Mutating a minibinder against glutaredoxin-S10

The target is monothiol glutaredoxin-S10 from Arabidopsis thaliana, and the binder is a 94-residue helical protein.

Target sequence: MDVVARLASQRAVVIFSKSTCCMSHAIKRLFYEQGVSPAIVEIDQDMYGKDIEWALARLGCSPTVPAVFVGGKFVGTANTVMTLHLNGSLKILLKEAGALWL

Starting binder: SIKEKFAKLAEIILDIIKKLIKENKGDKKALKALEKDFKQIEDILESIENQIVEQDPPEEAKKEVKAYRKMLKEKIKEVLKKAKEEAKKKRKRN

Here is the predicted structure of the unmutated complex.
Amino acid sequence: MDVVARLASQRAVVIFSKSTCCMSHAIKRLFYEQGVSPAIVEIDQDMYGKDIEWALARLGCSPTVPAVFVGGKFVGTANTVMTLHLNGSLKILLKEAGALWL
Amino acid sequence: SIKEKFAKLAEIILDIIKKLIKENKGDKKALKALEKDFKQIEDILESIENQIVEQDPPEEAKKEVKAYRKMLKEKIKEVLKKAKEEAKKKRKRN
């Protein structure tokens, strides 16, 4: 099993990030503002970070971070996530994955 | 509303940009790398605005989203310009 798939399945929301990436910080803040506490994988600080980055590149991520998984499914990078937020679909995905409570 | 969500997103981005510039104050290499990241952010926001416009929203919503993106772009430019000028002055002084 791919290391990305394993890590992504462990929590309702998993974000692969770099601590030096501005867009990674923006996406993390976006989830916190919605009341979601995602699992963060900082690939520039992770022992397997190179393997993770390679796997993200094979998913078509360029740049490779931020990469967001919801309910174990790849949602997208910054552009896709922001678009889904603006059209309301992100909130639906979060509720379906059990990351939002009402 | 889509305009309110876009405005909130723009506020989040600006706050992060200001924080990152502050954390890397005096580090020319880091500030240069951040400038590259900020250009990527501007490109992404432009792409998102275009996608919103293509969904054919009300004309007023299109105008407001465009205004917020322009305002954000101007504010990012302003904050970055100040940081680059301060780093330049410090280098000259040694």
């Amino acid at each position: 099993m791919d290391v990305v798939a394993r890590l992504a399945s462990q929590r309702a929301v998993v974000i692969f990030s770099k601590s030096t990436c501005c867009m990674s910080h923006a996406i993390k803040r976006l989830f916190y503002e919605q009341g979601v506490s995602p699992a963060i994988v900082e690939i520039d600080q992770d022992m397997y970070g190179k393997d993770i980055e390679w796997a993200l590149a094979r998913l078509g991520c360029s740049p490779t971070v931020p990469a967001v998984f919801v309910g174990g499914k790849f949602v997208g990078t910054a552009n896709t996530v922001m678009t889904l937020h603006l059209n309301g679909s992100l909130k639906i995905l979060l509720k379906e994955a059990g990351a939002l409570w009402l | 509303s889509i305009k309110e969500k876009f405005a909130k997103l723009a506020e989040i981005i600006l706050d992060i940009i200001k924080k990152l510039i502050k954390e890397n104050k005096g580090d020319k290499k880091a500030l240069k790398a951040l400038e590259k990241d900020f250009k990527q952010i501007e490109d992404i926001l432009e792409s998102i605005e275009n996608q919103i416009v293509e969904q054919d929203p009300p004309e007023e919503a299109k105008k407001e989203v465009k205004a917020y993106r322009k305002m954000l772009k101007e504010k990012i430019k302003e904050v970055l310009k100040k940081a680059k000028e301060e780093a330049k002055k410090k280098r000259k002084r040694n």

The site on the target is mostly helical. One stretch runs from a loop at S19 to C21 through C22, M23, H25, A26, R29, L30 and E33, and another includes N79, M82, T83, H85 and L86. The binder lays its first two helices against them. Every structure, gain, loss and tie described here is a computational estimate, not a measurement. Each candidate mutates the running best, initially the starting binder, and is compared with it.

The first candidate combines I16K and Q51F. In the binder's first helix, I16 packs against target H25 and A26, while Q51, in the second, hydrogen-bonds to target T83. The pair leaves a much weaker predicted binder, with no reliable placement on the target. Lysine may be repelled by target R29, and phenylalanine cannot keep the hydrogen bond, but their effects cannot be separated.

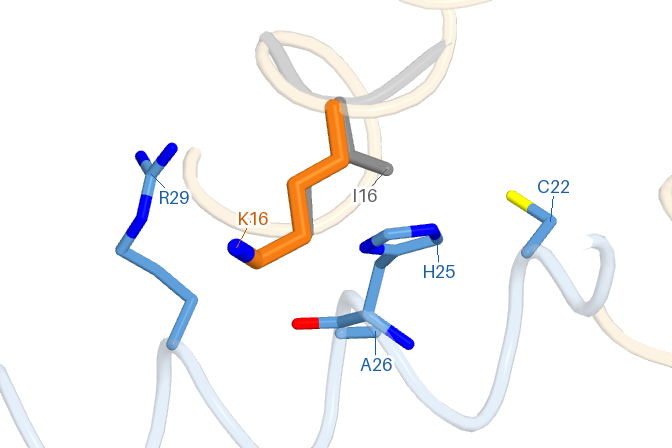
I16K, laid onto the earlier pose, near target C22, H25, A26 and R29, with the old side chain gray, the new one orange and target residues blue. These views use one predicted model apiece and draw its polar contacts as dashes; the description keeps to bonds found in a majority of the models.

Two changes are made next: F6M, where phenylalanine rests on target L86, and I16Y, again opposite target H25 and A26. The predicted outcome is a steep decline, and no convincing complex forms. Tyrosine may be too bulky here, though losing the ring at position 6 could also matter.

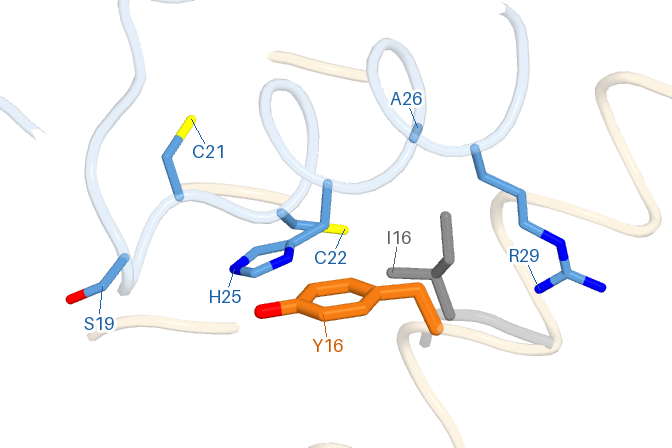
I16Y near target C22, H25, A26 and R29.

I16M alone replaces the same isoleucine with an unbranched side chain. In the model, this variant engages the target less strongly than the running best. Methionine keeps target A26 but trades H25 for C22, which suggests that hydrophobicity alone is not enough at this position.

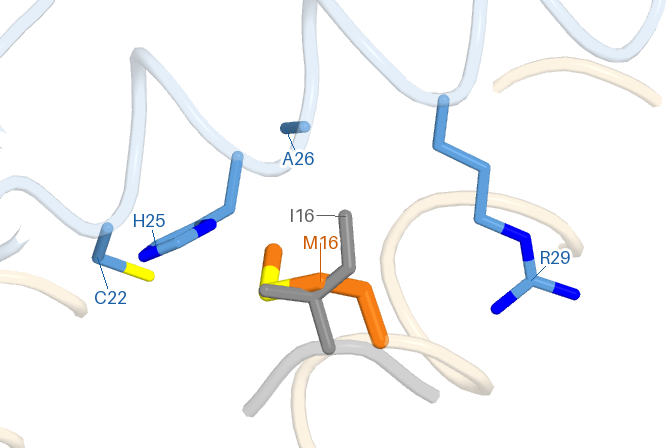
I16M beside target C22, H25, A26 and R29.

K5R alters a first-helix lysine that lies against target H85 and L86. The variant is predicted to behave much like the running best and is not kept. Arginine preserves the packing and adds hydrogen bonds to the backbone of both residues, perhaps too exposed to water to yield a net gain.

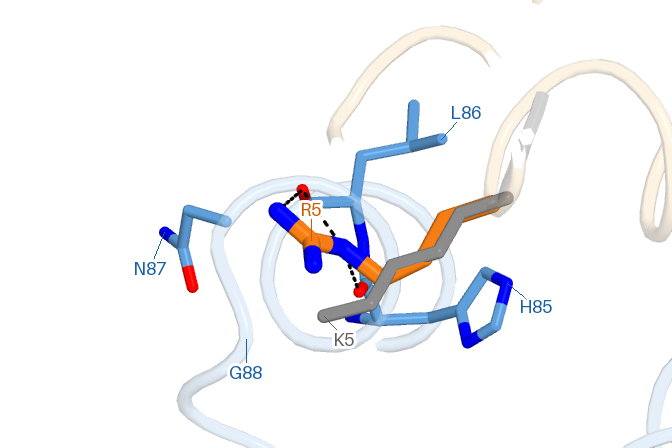
K5R near target H85, L86 and G88.

K5G removes that side chain from target H85 and L86 altogether. Predicted engagement wanes sharply, and the binder finds no dependable pose. Glycine offers no packing and tends to destabilize helices, either of which could explain why it fails where lysine and arginine serve.

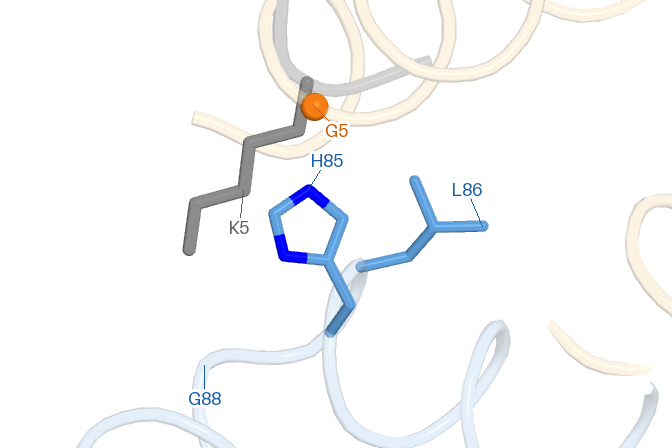
K5G near target H85, L86 and G88.

D37Q lengthens a second-helix residue that only grazes target T20 and C22. With it, the complex is expected to be far more stable. Glutamine hydrogen-bonds to the backbone of both residues, probably because its extra carbon brings a polar group within reach. This becomes the running best.

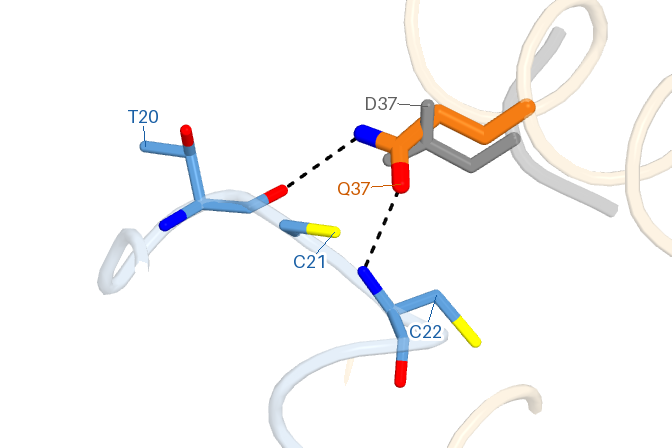
D37Q beside target T20, C21 and C22.

The next candidate pairs I16E with I17V. Binder I16 now packs on target C22, H25 and A26, and I17 just brushes C22. The pair leaves a stronger predicted binder, and both mutations are carried forward. E16 packs on target H25 and A26 and forms a salt bridge with R29, V17 settles against target C22, and binder I13 gains target M23. The charge pairing is an attractive explanation, but the closer packing may contribute too.

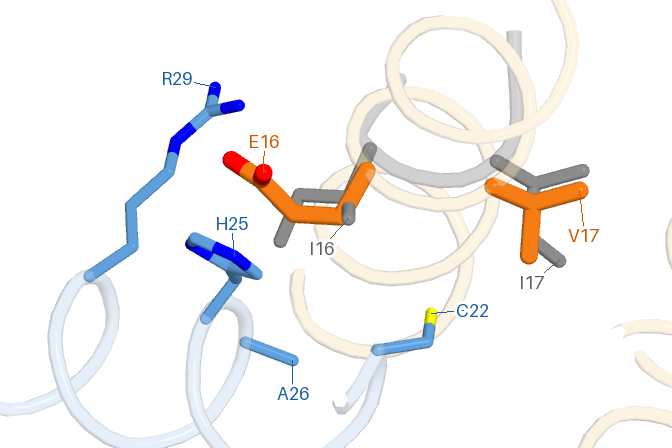
I16E and I17V near target C22, H25, A26 and R29.

Q37R replaces the glutamine bonded to the backbone of target T20 and C22. The computed outcome is a large decline, with no trustworthy pose. Arginine can donate hydrogen bonds, but its length and positive charge probably suit this spot poorly.

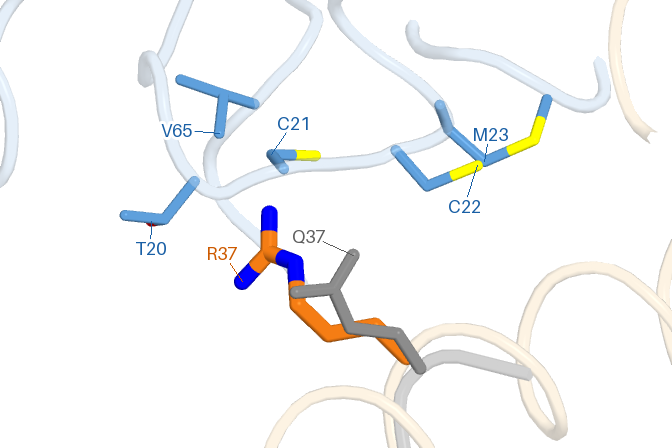
Q37R, laid onto the earlier pose, near target T20, C21, C22 and M23.

Q37R is then combined with K8E, so the same glutamine changes along with a lysine that forms a salt bridge to target E33 and sits near R29. The variant is predicted to engage less strongly than the running best. It docks differently, with R37 bonded to the backbone of target H85 and L86 and E8 scarcely reaching target N79. Disturbing two polar anchors apparently costs it the original arrangement.

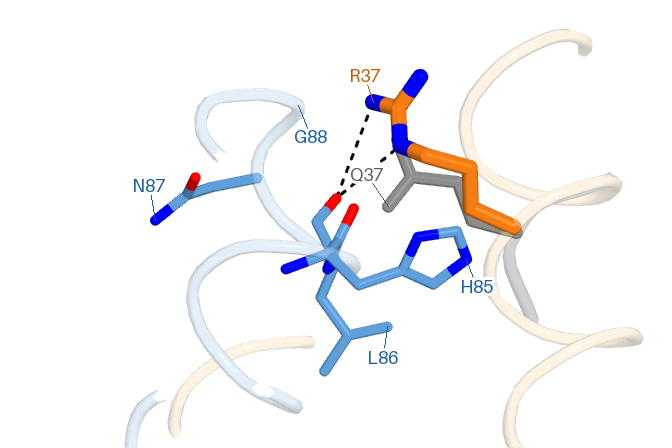
Q37R near target H85 and L86, with the old binder laid onto the new pose.

E16F comes with K90A. Binder E16 packs on target H25 and A26 and pairs with R29, whereas K90, in the third helix, has no lasting target contact. The variant behaves in the model as a badly compromised binder. F16 packs on target C22 and H25, but both E16's and binder D15's salt bridges to R29 disappear, as does V17's contact with C22. Position 16 is the likelier cause, though it is not isolated.

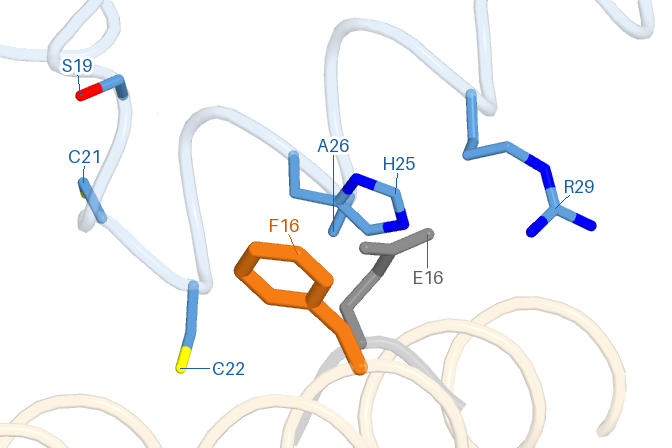
E16F beside target C22, H25, A26 and R29.

L20F enlarges a first-helix leucine that covers target C22 and H25. Predicted engagement wanes. The ring contacts target T20 and C22 but leaves H25, and binder I41 loses C22, suggesting that the extra bulk disrupts the fit around this cysteine.

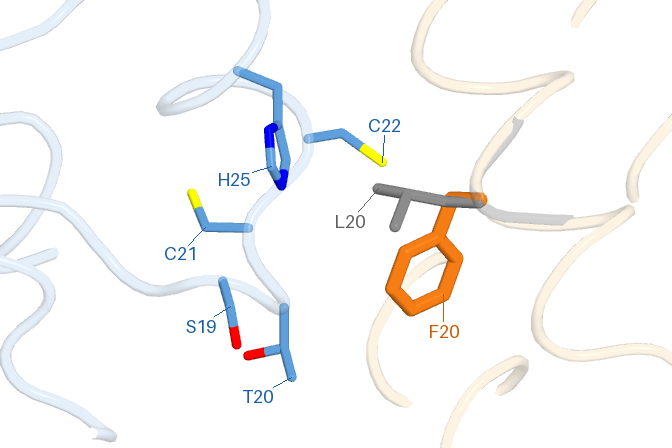
L20F near target T20, C22 and H25.

Q37E and I48V change the glutamine at target T20 and C22 and a second-helix isoleucine resting on target M82. With both, the complex is expected to be about as stable as before, so neither is kept. E37 retains the backbone bond to C22, and V48 packs on target N79 and M82. Barring compensation between the two, this suggests that reach matters more than neutrality at position 37, since glutamate matches glutamine in length.

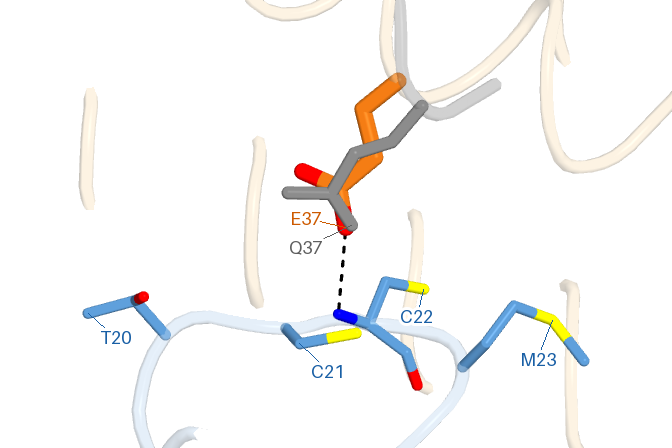
Q37E beside target T20, C21, C22 and M23.

S47N changes a second-helix serine that, in the running best, hardly meets target N79. It leaves an equally good predicted binder and is set aside. Asparagine hydrogen-bonds to N79, but that may merely replace a bond to water.

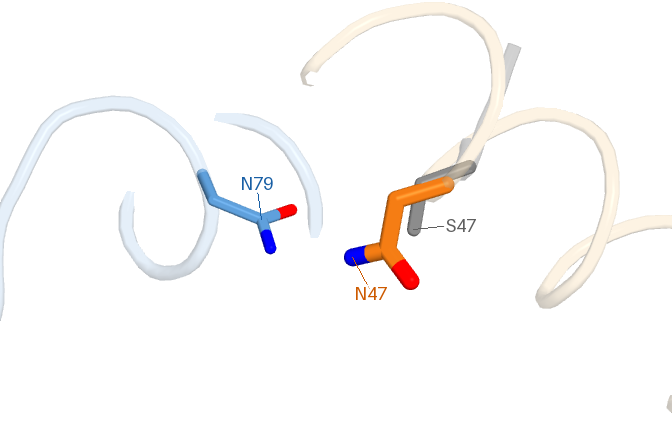
S47N opposite target N79.

Q37T puts a short, branched residue in place of the glutamine bonded to target T20 and C22. The predicted outcome is a large decline. Threonine makes no persistent target contact, and binder I13 and V17 lose target M23 and C22, respectively. Like the original aspartate, it seems too short to reach the backbone.

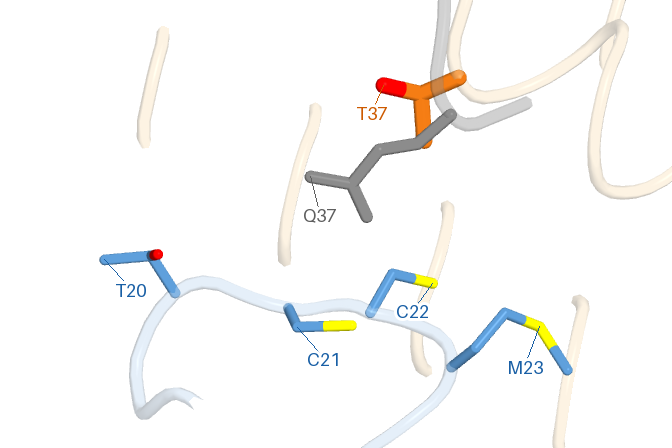
Q37T near target T20, C21, C22 and M23.

I48L is paired with Y68I. Binder I48 packs on target M82, while Y68, in the third helix, has no regular contact with the target. The variant is predicted to engage more strongly and becomes the running best, with both mutations. L48 spans target M82, T83 and L86, and I68 stays out of the interface. Binder I2, I13 and Q40 gain target L86, M82 and P63, respectively, while binder F6 loses L86 and I41 loses C22. Leucine's shape plausibly fits this patch better, although Y68I could help indirectly.

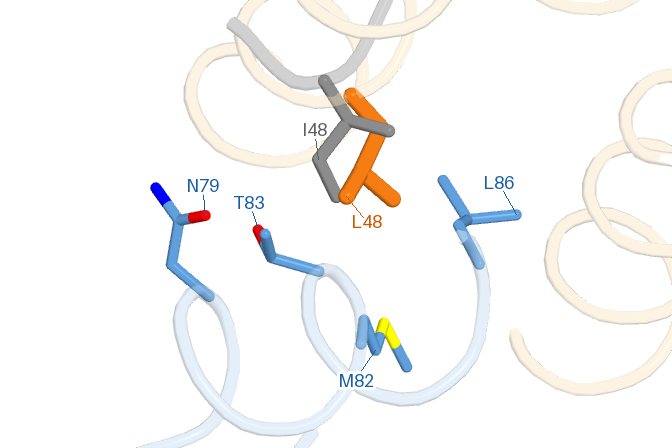
I48L against target N79, M82, T83 and L86.

S47N is tried alongside A33E. Binder S47 now hydrogen-bonds to target N79, and binder A33 has no stable target contact. The variant behaves in the model about like the running best and is not adopted. N47 makes the same bond and the new glutamate finds no partner, so the interface seems to gain nothing.

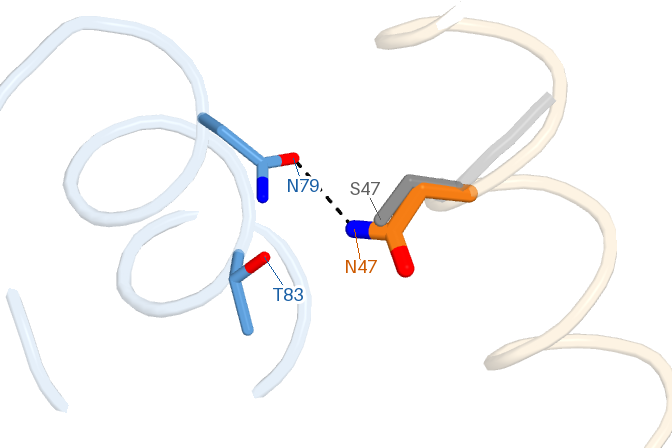
S47N near target N79 and T83.

E16Y and Q40M replace the glutamate that touches target H25 and pairs with R29, and a glutamine that rests on target P63. Predicted engagement falls steeply. Y16 packs on target C22 and H25 and hydrogen-bonds to H25, but the salt bridge is gone, M40 leaves P63, and binder I13 and V17 lose their packing. The blame cannot be divided, though the result again suggests that a ring at position 16 displaces useful neighbors.

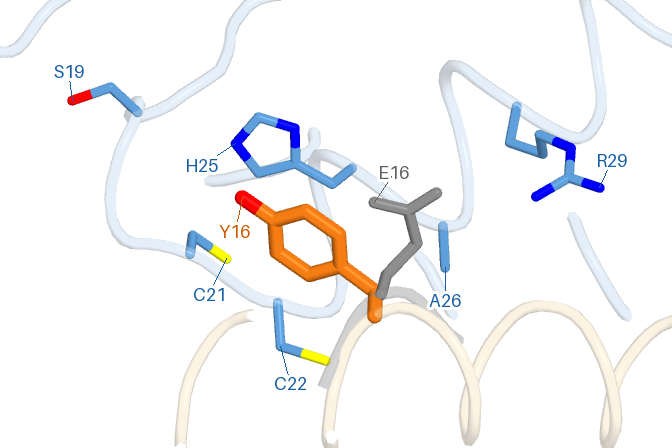
E16Y beside target C22, H25, A26 and R29.

K8R changes the lysine that pairs with target E33 and lies near target R29. With it, the complex is expected to be about as stable as before, and the lysine stays. Arginine keeps both the salt bridge and the like-charge neighbor, so the electrostatic balance probably changes little.

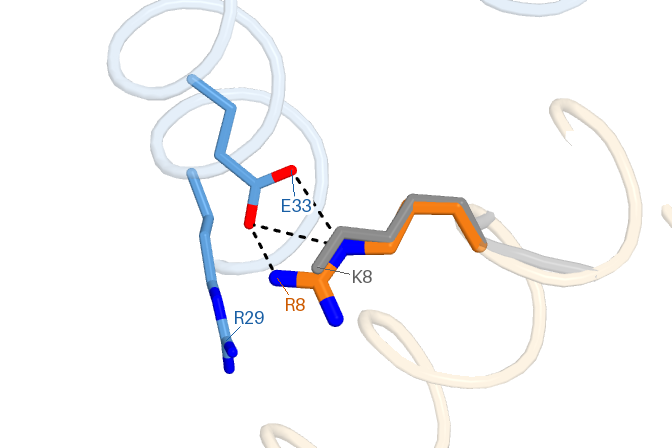
K8R near target R29 and E33.

The overall best design carries I16E, I17V, D37Q, I48L and Y68I. It is predicted to bind far better than the starting binder, with a confidently modelled interface.

Final binder: SIKEKFAKLAEIILDEVKKLIKENKGDKKALKALEKQFKQIEDILESLENQIVEQDPPEEAKKEVKAIRKMLKEKIKEVLKKAKEEAKKKRKRN

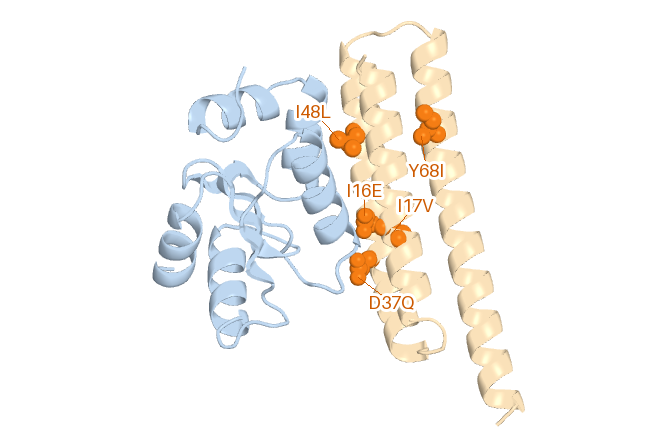
The final complex, with the target pale blue, the binder pale orange and side chains that differ from the start as orange spheres.

For this target, the predictions most clearly favor a medium-length polar side chain at binder position 37 that reaches the backbone of target T20 and C22. Glutamine works and glutamate appears tolerated, while aspartate, threonine and arginine fare much worse. Around target C22, H25 and R29, they favor glutamate at 16, partnering R29 together with binder D15, and modest aliphatic residues at 17 and 20. Phenylalanine at 20 and methionine at 16 are each unfavorable, and lysine or aromatics at 16 appear only in much weaker predicted binders.

On target M82, T83 and L86, the predictions favor aliphatic packing from binder positions 2, 9, 13 and 48, with leucine at 48 supported as part of a pair. Position 5 takes lysine or arginine against target H85 and L86, but not glycine, and either basic residue at 8 can pair with target E33. Extra hydrogen bonds from positions 5 and 47 bring no predicted gain, so a new contact is worth judging by where it sits and what it displaces.